# Minibinder design against a Rhodocyclales Rieske protein

The target was a Rieske 2Fe-2S domain-containing protein from Rhodocyclales.

Target sequence: MNTPLDLASLAVGDKPLIAYPFDPATRTVRDGSRLNRVLLIRLDPAGFDERTRARAAEGVLAYSAVCTHQGCDVTEYNPTENVLFCFCHFSKFQPAHGGEVVGGPAPRNLPLLPLRLEGGQLVVADTFTSRPGATL

Starting binder sequence: GPAGRPPQPGQRLYISPNVPARVYSPAQLRRAQEMQRRLERLRRTDRRAYEEYKREFERFMAQ

All structures and outcomes here were predicted by computer and have not been tested experimentally.

## The binder's first strand and its partner mutations

Round 1 introduced R12K and S16D into the starting binder. Arg12 had formed a salt bridge with target Asp6, and Ser16 had rested against target Ile18 and Tyr20. Predicted binding was essentially unchanged. Both positions lost those side-chain contacts but kept their backbone hydrogen bonds to target Phe22 and Ile18, which may have mattered more.

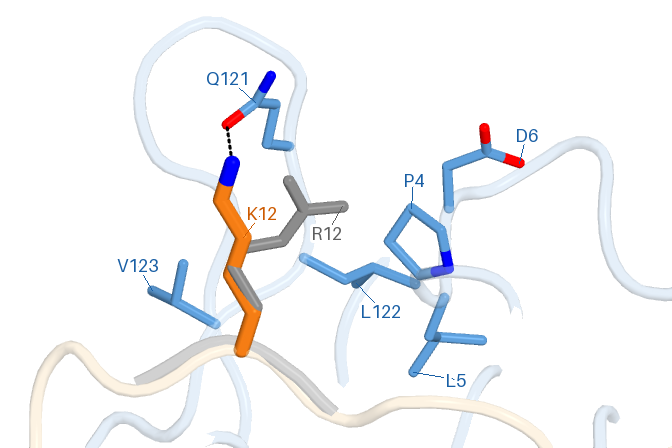
R12K near target Leu5, Asp6 and Gln121, with the old side chain gray, the new one orange and target residues blue. Here and below, any dashes link polar atoms that lie close in one sampled model; the text counts only contacts that most of the models share.

Round 2 combined L13Q and Q33R. Binder Leu13 had sat among target Leu5, Pro21, Val38, Leu40, Leu113 and Val124, while Gln33 had hydrogen-bonded to target Glu81. The pair was strongly disfavored by the calculation, and no reliable binding arrangement emerged. Burying a polar amide in that hydrophobic pocket was a plausible cause, though Q33R may have contributed.

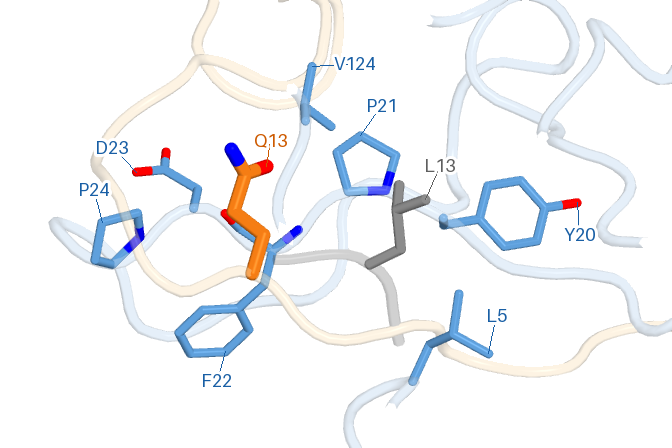
L13Q laid onto the earlier design's pose, near target Leu5, Pro21 and Val124.

In round 3, L13M changed the same pocket residue, and Y14R replaced a ring lying against target Pro4, Phe22 and Val29. Predicted binding was weaker, and the binder again could not be placed with confidence. Flexible methionine may have fitted less well, or arginine may have suited the nonpolar neighbors poorly.

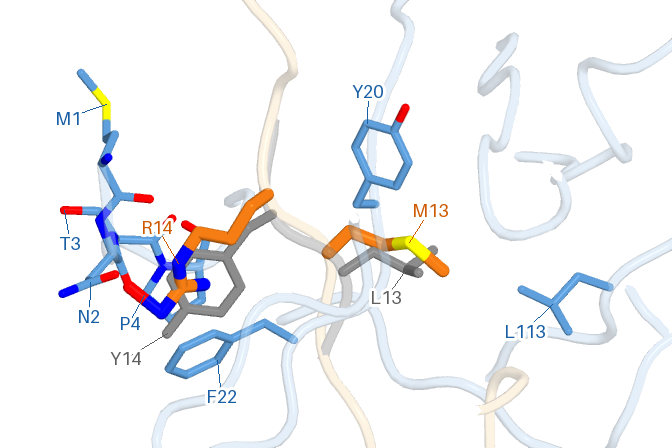
L13M and Y14R near target Pro4, Tyr20, Phe22 and Leu113.

Round 4 brought Q11T, P20S and Q36F. Binder Gln11 had paired through its backbone with target Val124, Pro20 had made no lasting contact, and Gln36 had touched target Phe90. The combination was expected to help and became the current lead. Thr11 kept the pairing and added packing against target Pro21 and Val124, Phe36 met target Cys88, His89 and Phe90, and Ser20 only grazed the surface. Threonine's preference for strands and the new aromatic contact could each have contributed.

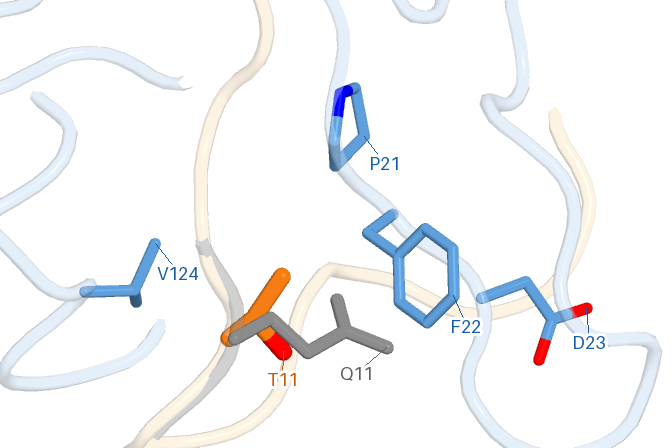
Q11T beside target Pro21, Phe22 and Val124.

Round 5 tested R12N and P17I. Binder Arg12 had hydrogen-bonded to target Gln121 and the backbone of Leu5 and Leu122, and Pro17 had touched target Met1 and Asn2. The variant was far inferior by the score and had no dependable pose. Asparagine may have been too short where lysine had sufficed, or isoleucine may have disturbed the loop.

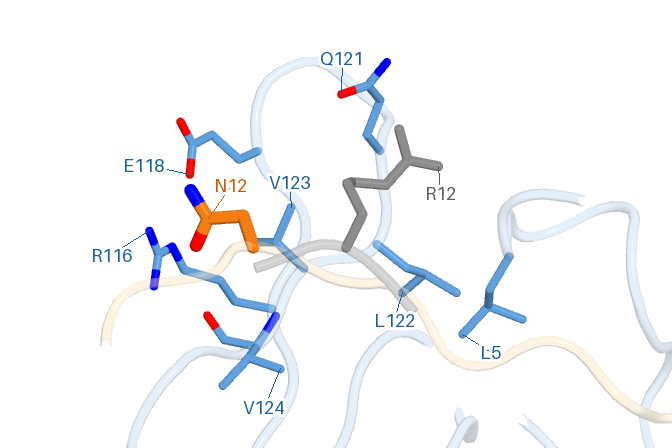
R12N laid onto the earlier design's pose, near target Leu5, Gln121 and Leu122.

## The binder's loops, second strand and first helix

Round 6 paired P2E, at a position without steady target contact, with V23A, where valine had packed against target Lys15, Tyr77 and Pro79. Together they were predicted to destabilize the complex markedly. Binder Glu2 stayed free, Ala23 reached only target Lys15, and binder Tyr24 lost its backbone pairing with target Tyr77. Removing the branched side chain probably loosened the second strand.

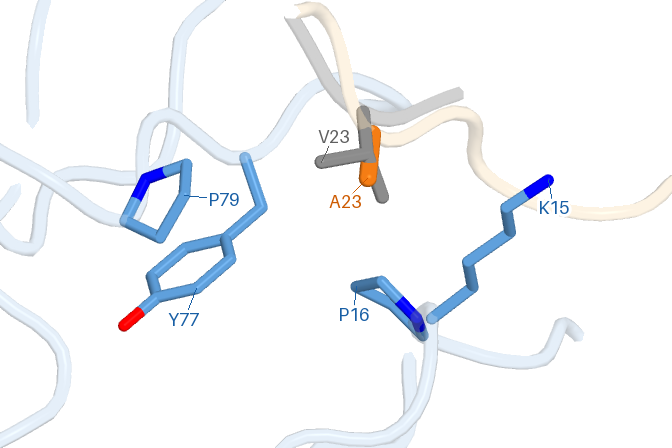
V23A near target Lys15, Tyr77 and Pro79.

V19E and L29M followed in round 7. Binder Val19 had touched target Ile18, and Leu29 had touched target Asn78 and Phe85. Predicted binding was stronger, so both mutations joined the current lead. Glu19 added a hydrogen bond to target Tyr20 and a salt bridge to Arg37, while Met29 extended to target Phe90. Either the complementary charge or the longer hydrophobic reach could explain the gain.

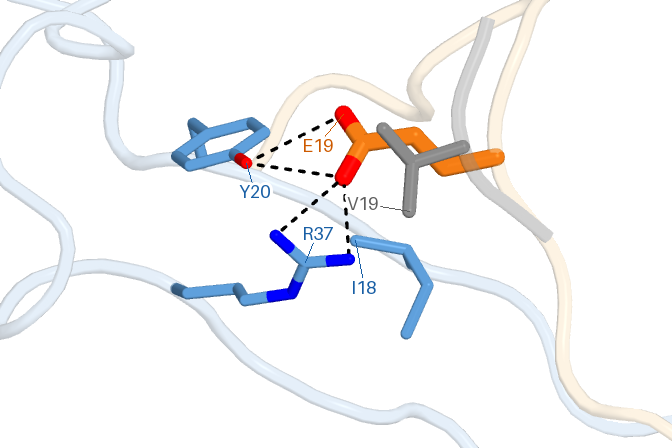
V19E beside target Ile18, Tyr20 and Arg37.

Round 8 made I15L and A32R. Binder Ile15 had packed against target Leu5 and Leu17, and Ala32 had brushed target Phe90. The calculation heavily disfavored the result. Leu15 kept that packing but lost a backbone hydrogen bond to target Asn2, and Arg32 lay against target Phe90. These modest changes did not explain so large a drop.

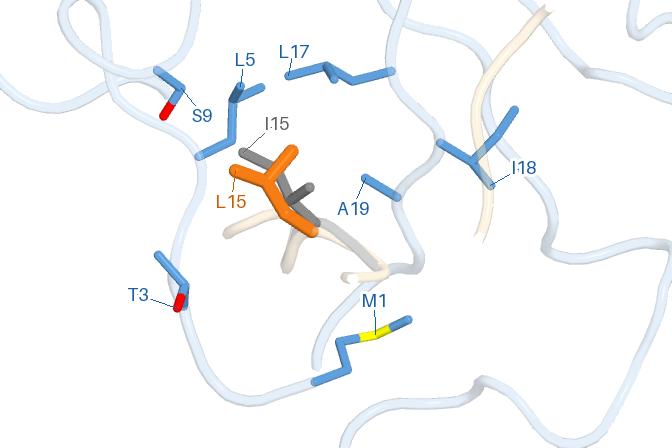
I15L near target Thr3, Leu5 and Leu17.

Round 9 combined P7A, V23R and F36D. Binder Pro7 had contacted target Pro21, Leu113 and Phe128; Val23, target Lys15, Tyr77 and Pro79; and Phe36, target His89 and Phe90. The set was expected to hurt considerably. Ala7 lost target Phe128 while gaining Val124, Arg23 only skimmed target Lys15 and Glu76, and Asp36 lost target His89. Poorer nonpolar packing across these separate sites was the likely cause.

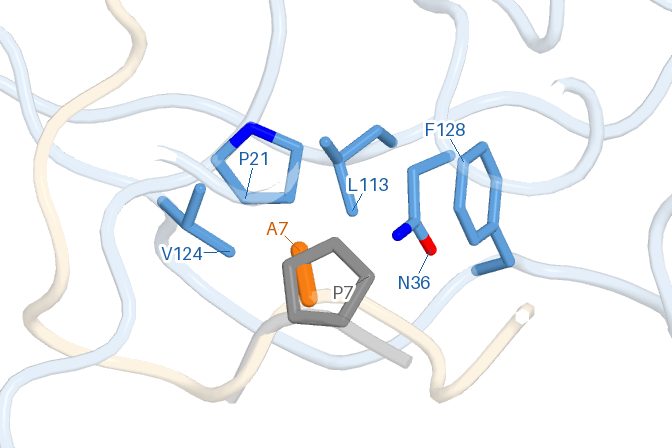
P7A near target Pro21, Leu113, Val124 and Phe128.

## The target's hydrophobic pocket and aromatic patch

Round 10 introduced L13I and F57Y. Binder Leu13 had contacted target Leu5, Pro21, Leu113 and Val124, and Phe57 had rested on target Phe87. The mutations were predicted to stabilize the complex and were carried into the current lead. Ile13 packed instead against target Leu40 and Leu115 and lost the backbone pairing with Leu5. Tyr57 kept the ring contact and hydrogen-bonded to the backbone of target Phe87. The benefit may have come from the repacked pocket, the added hydroxyl or both.

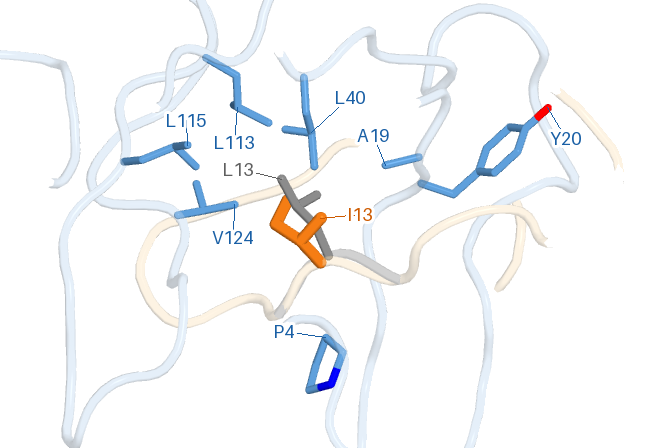
L13I near target Leu40, Leu113, Leu115 and Val124.

In round 11, Y14S and I15F replaced binder residues that had packed against target Phe22 and Val29, and Leu5 and Leu17, respectively. The calculation had no clear preference, and the current lead was kept. Phe15 entered the pocket lined by target Leu40, Leu113, Leu115 and Val124, while Ser14 took over backbone pairing with target Phe22. The strand appeared to have slid, filling the same pocket from another position.

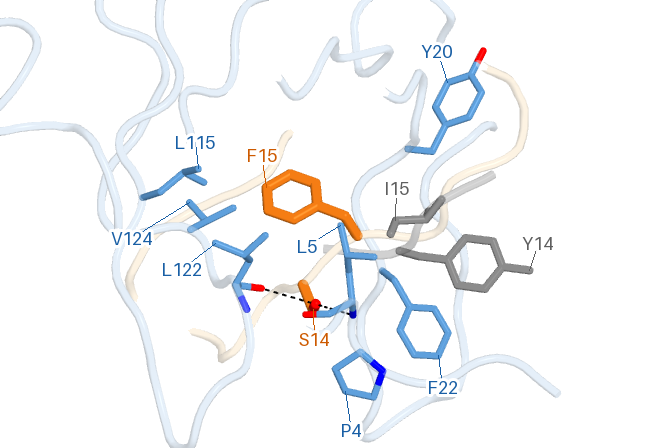
I15F and Y14S near target Leu5, Phe22, Leu115 and Val124, with the old binder laid onto the new pose.

Round 12 tried A21W and M29W. Binder Ala21 had touched target Pro16, and Met29 had touched target Asn78, Phe85 and Phe90. Predicted binding was much weaker. Trp21 reached many target residues, including Leu39, Val74 and Leu84, and Trp29 added a hydrogen bond to target Glu81. However, binder Ala3 lost its backbone bonds to target Asp31 and Gly32. The bulky rings may have forced a less favorable overall fit.

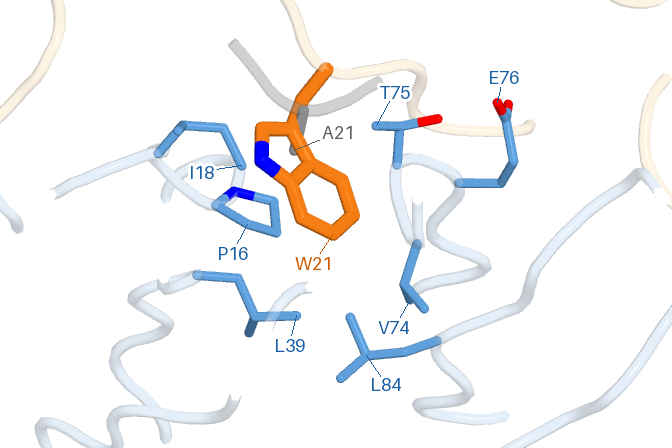
A21W near target Pro16, Leu39, Val74 and Leu84.

Round 13 comprised G4S, S16V and M29Q. Binder Gly4 had grazed the target around Gly32, Ser16 had lain against target Ile18 and Tyr20, and Met29 had spanned target Asn78, Phe85 and Phe90. This variant was inferior by the score. Ser4 bonded to the backbone of target Gly32, and Val16 kept the existing contacts. Gln29 hydrogen-bonded to target Asn78 but no longer reached Phe90, and binder Glu19 lost target Tyr20. The new polar bonds apparently did not offset these losses.

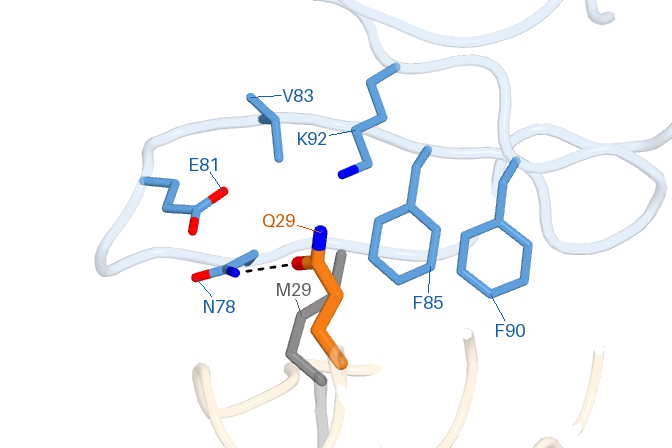
M29Q near target Asn78, Phe85 and Phe90.

Round 14 tested P7F and F36M. Binder Pro7 had packed against target Pro21, Leu113, Val124 and Phe128, and Phe36 against target His89 and Phe90. The pair was expected to hurt. Phe7 exchanged target Val124 for Asn36 and Val38, Met36 lost target His89, and binder Ala3 and Arg5 lost backbone hydrogen bonds. Proline's rigidity may have held the N-terminal loop in place, although the missing ring at position 36 could also have mattered.

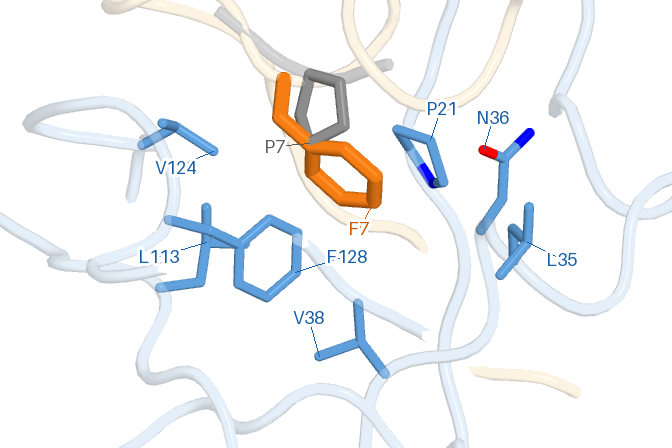
P7F near target Pro21, Asn36, Val38, Leu113 and Phe128.

## Residues in and around the first strand

Round 15 paired Y14S with P17D. Binder Tyr14 had packed against target Phe22 and Val29, and Pro17 had no steady contact in the current lead. The variant was about equal by the score and was not adopted. Ser14 kept its backbone pairing with target Tyr20 and its contact with Phe22, while Asp17 hydrogen-bonded to the backbone of target Met1 and Asn2. The tyrosine ring seemed dispensable, unless these new bonds compensated for it.

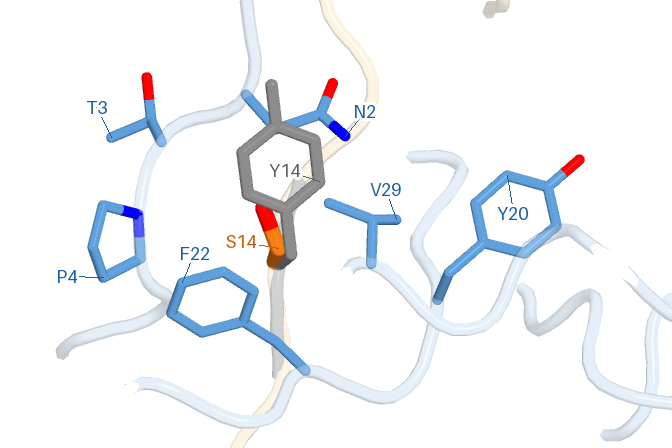
Y14S near target Tyr20, Phe22 and Val29.

Round 16 made P9D and E19K. Binder Pro9 had touched target Ala125 and Asp126, and Glu19 had engaged target Tyr20 and Arg37. Predicted binding hardly moved, leaving the current lead in place. Asp9 formed a salt bridge with target Arg116, whereas Lys19 lost target Tyr20 and brought a positive charge close to Arg37. The electrostatic gain and loss may have canceled.

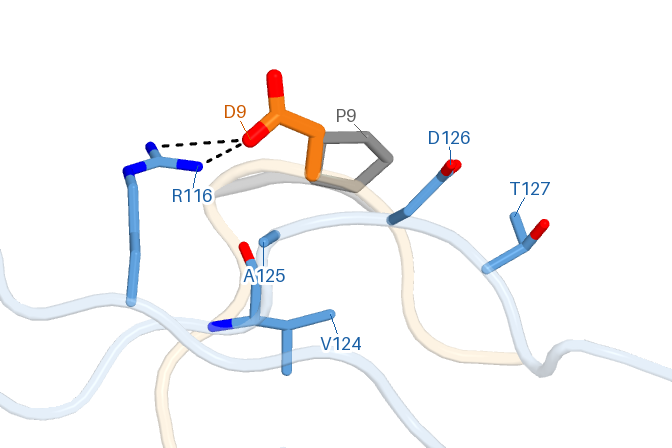
P9D near target Arg116, Ala125 and Asp126.

## The resulting interface

The best design came from round 10 and carried Q11T, L13I, V19E, P20S, L29M, Q36F and F57Y. It was far superior to the start by the score, and its interface was predicted with confidence.

Final binder sequence: GPAGRPPQPGTRIYISPNESARVYSPAQMRRAQEMFRRLERLRRTDRRAYEEYKREYERFMAQ

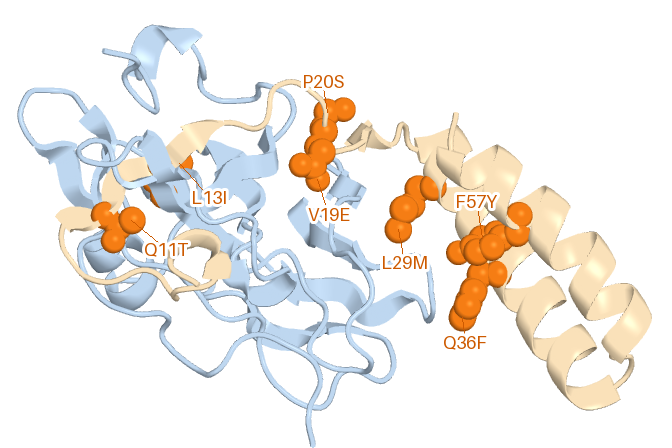
The final complex, with the target pale blue, the binder pale orange and side chains that differ from the start as orange spheres.

Because mutations were always tested in groups, preferences at single positions remained inferences. The predictions favored a binder that paired its backbone with target Ile18, Tyr20, Phe22 and Val124 along one stretch, and with Thr75 and Tyr77 along another. Branched side chains suited these strands: threonine at binder position 11, isoleucine at 13 and 15, and valine at 23. The pocket around target Leu40 and Leu115 was filled by a hydrophobic residue in the favored designs, and binder Pro7 covered nearby Pro21, Leu113 and Phe128.

At the target's aromatic patch of Phe85, Phe87, His89 and Phe90, the predictions favored binder Met29, Phe36 and Tyr57. Glutamate at binder position 19 complemented target Arg37, although it did not appear essential.

Disfavored variants offered a guide to what to avoid: glutamine or methionine at binder position 13, asparagine at 12, arginine at 14, the I15L and A32R pair, replacements for Pro7, Val23, Met29 or Phe36, and tryptophan at 21. Extra contacts alone did not ensure stronger predicted binding.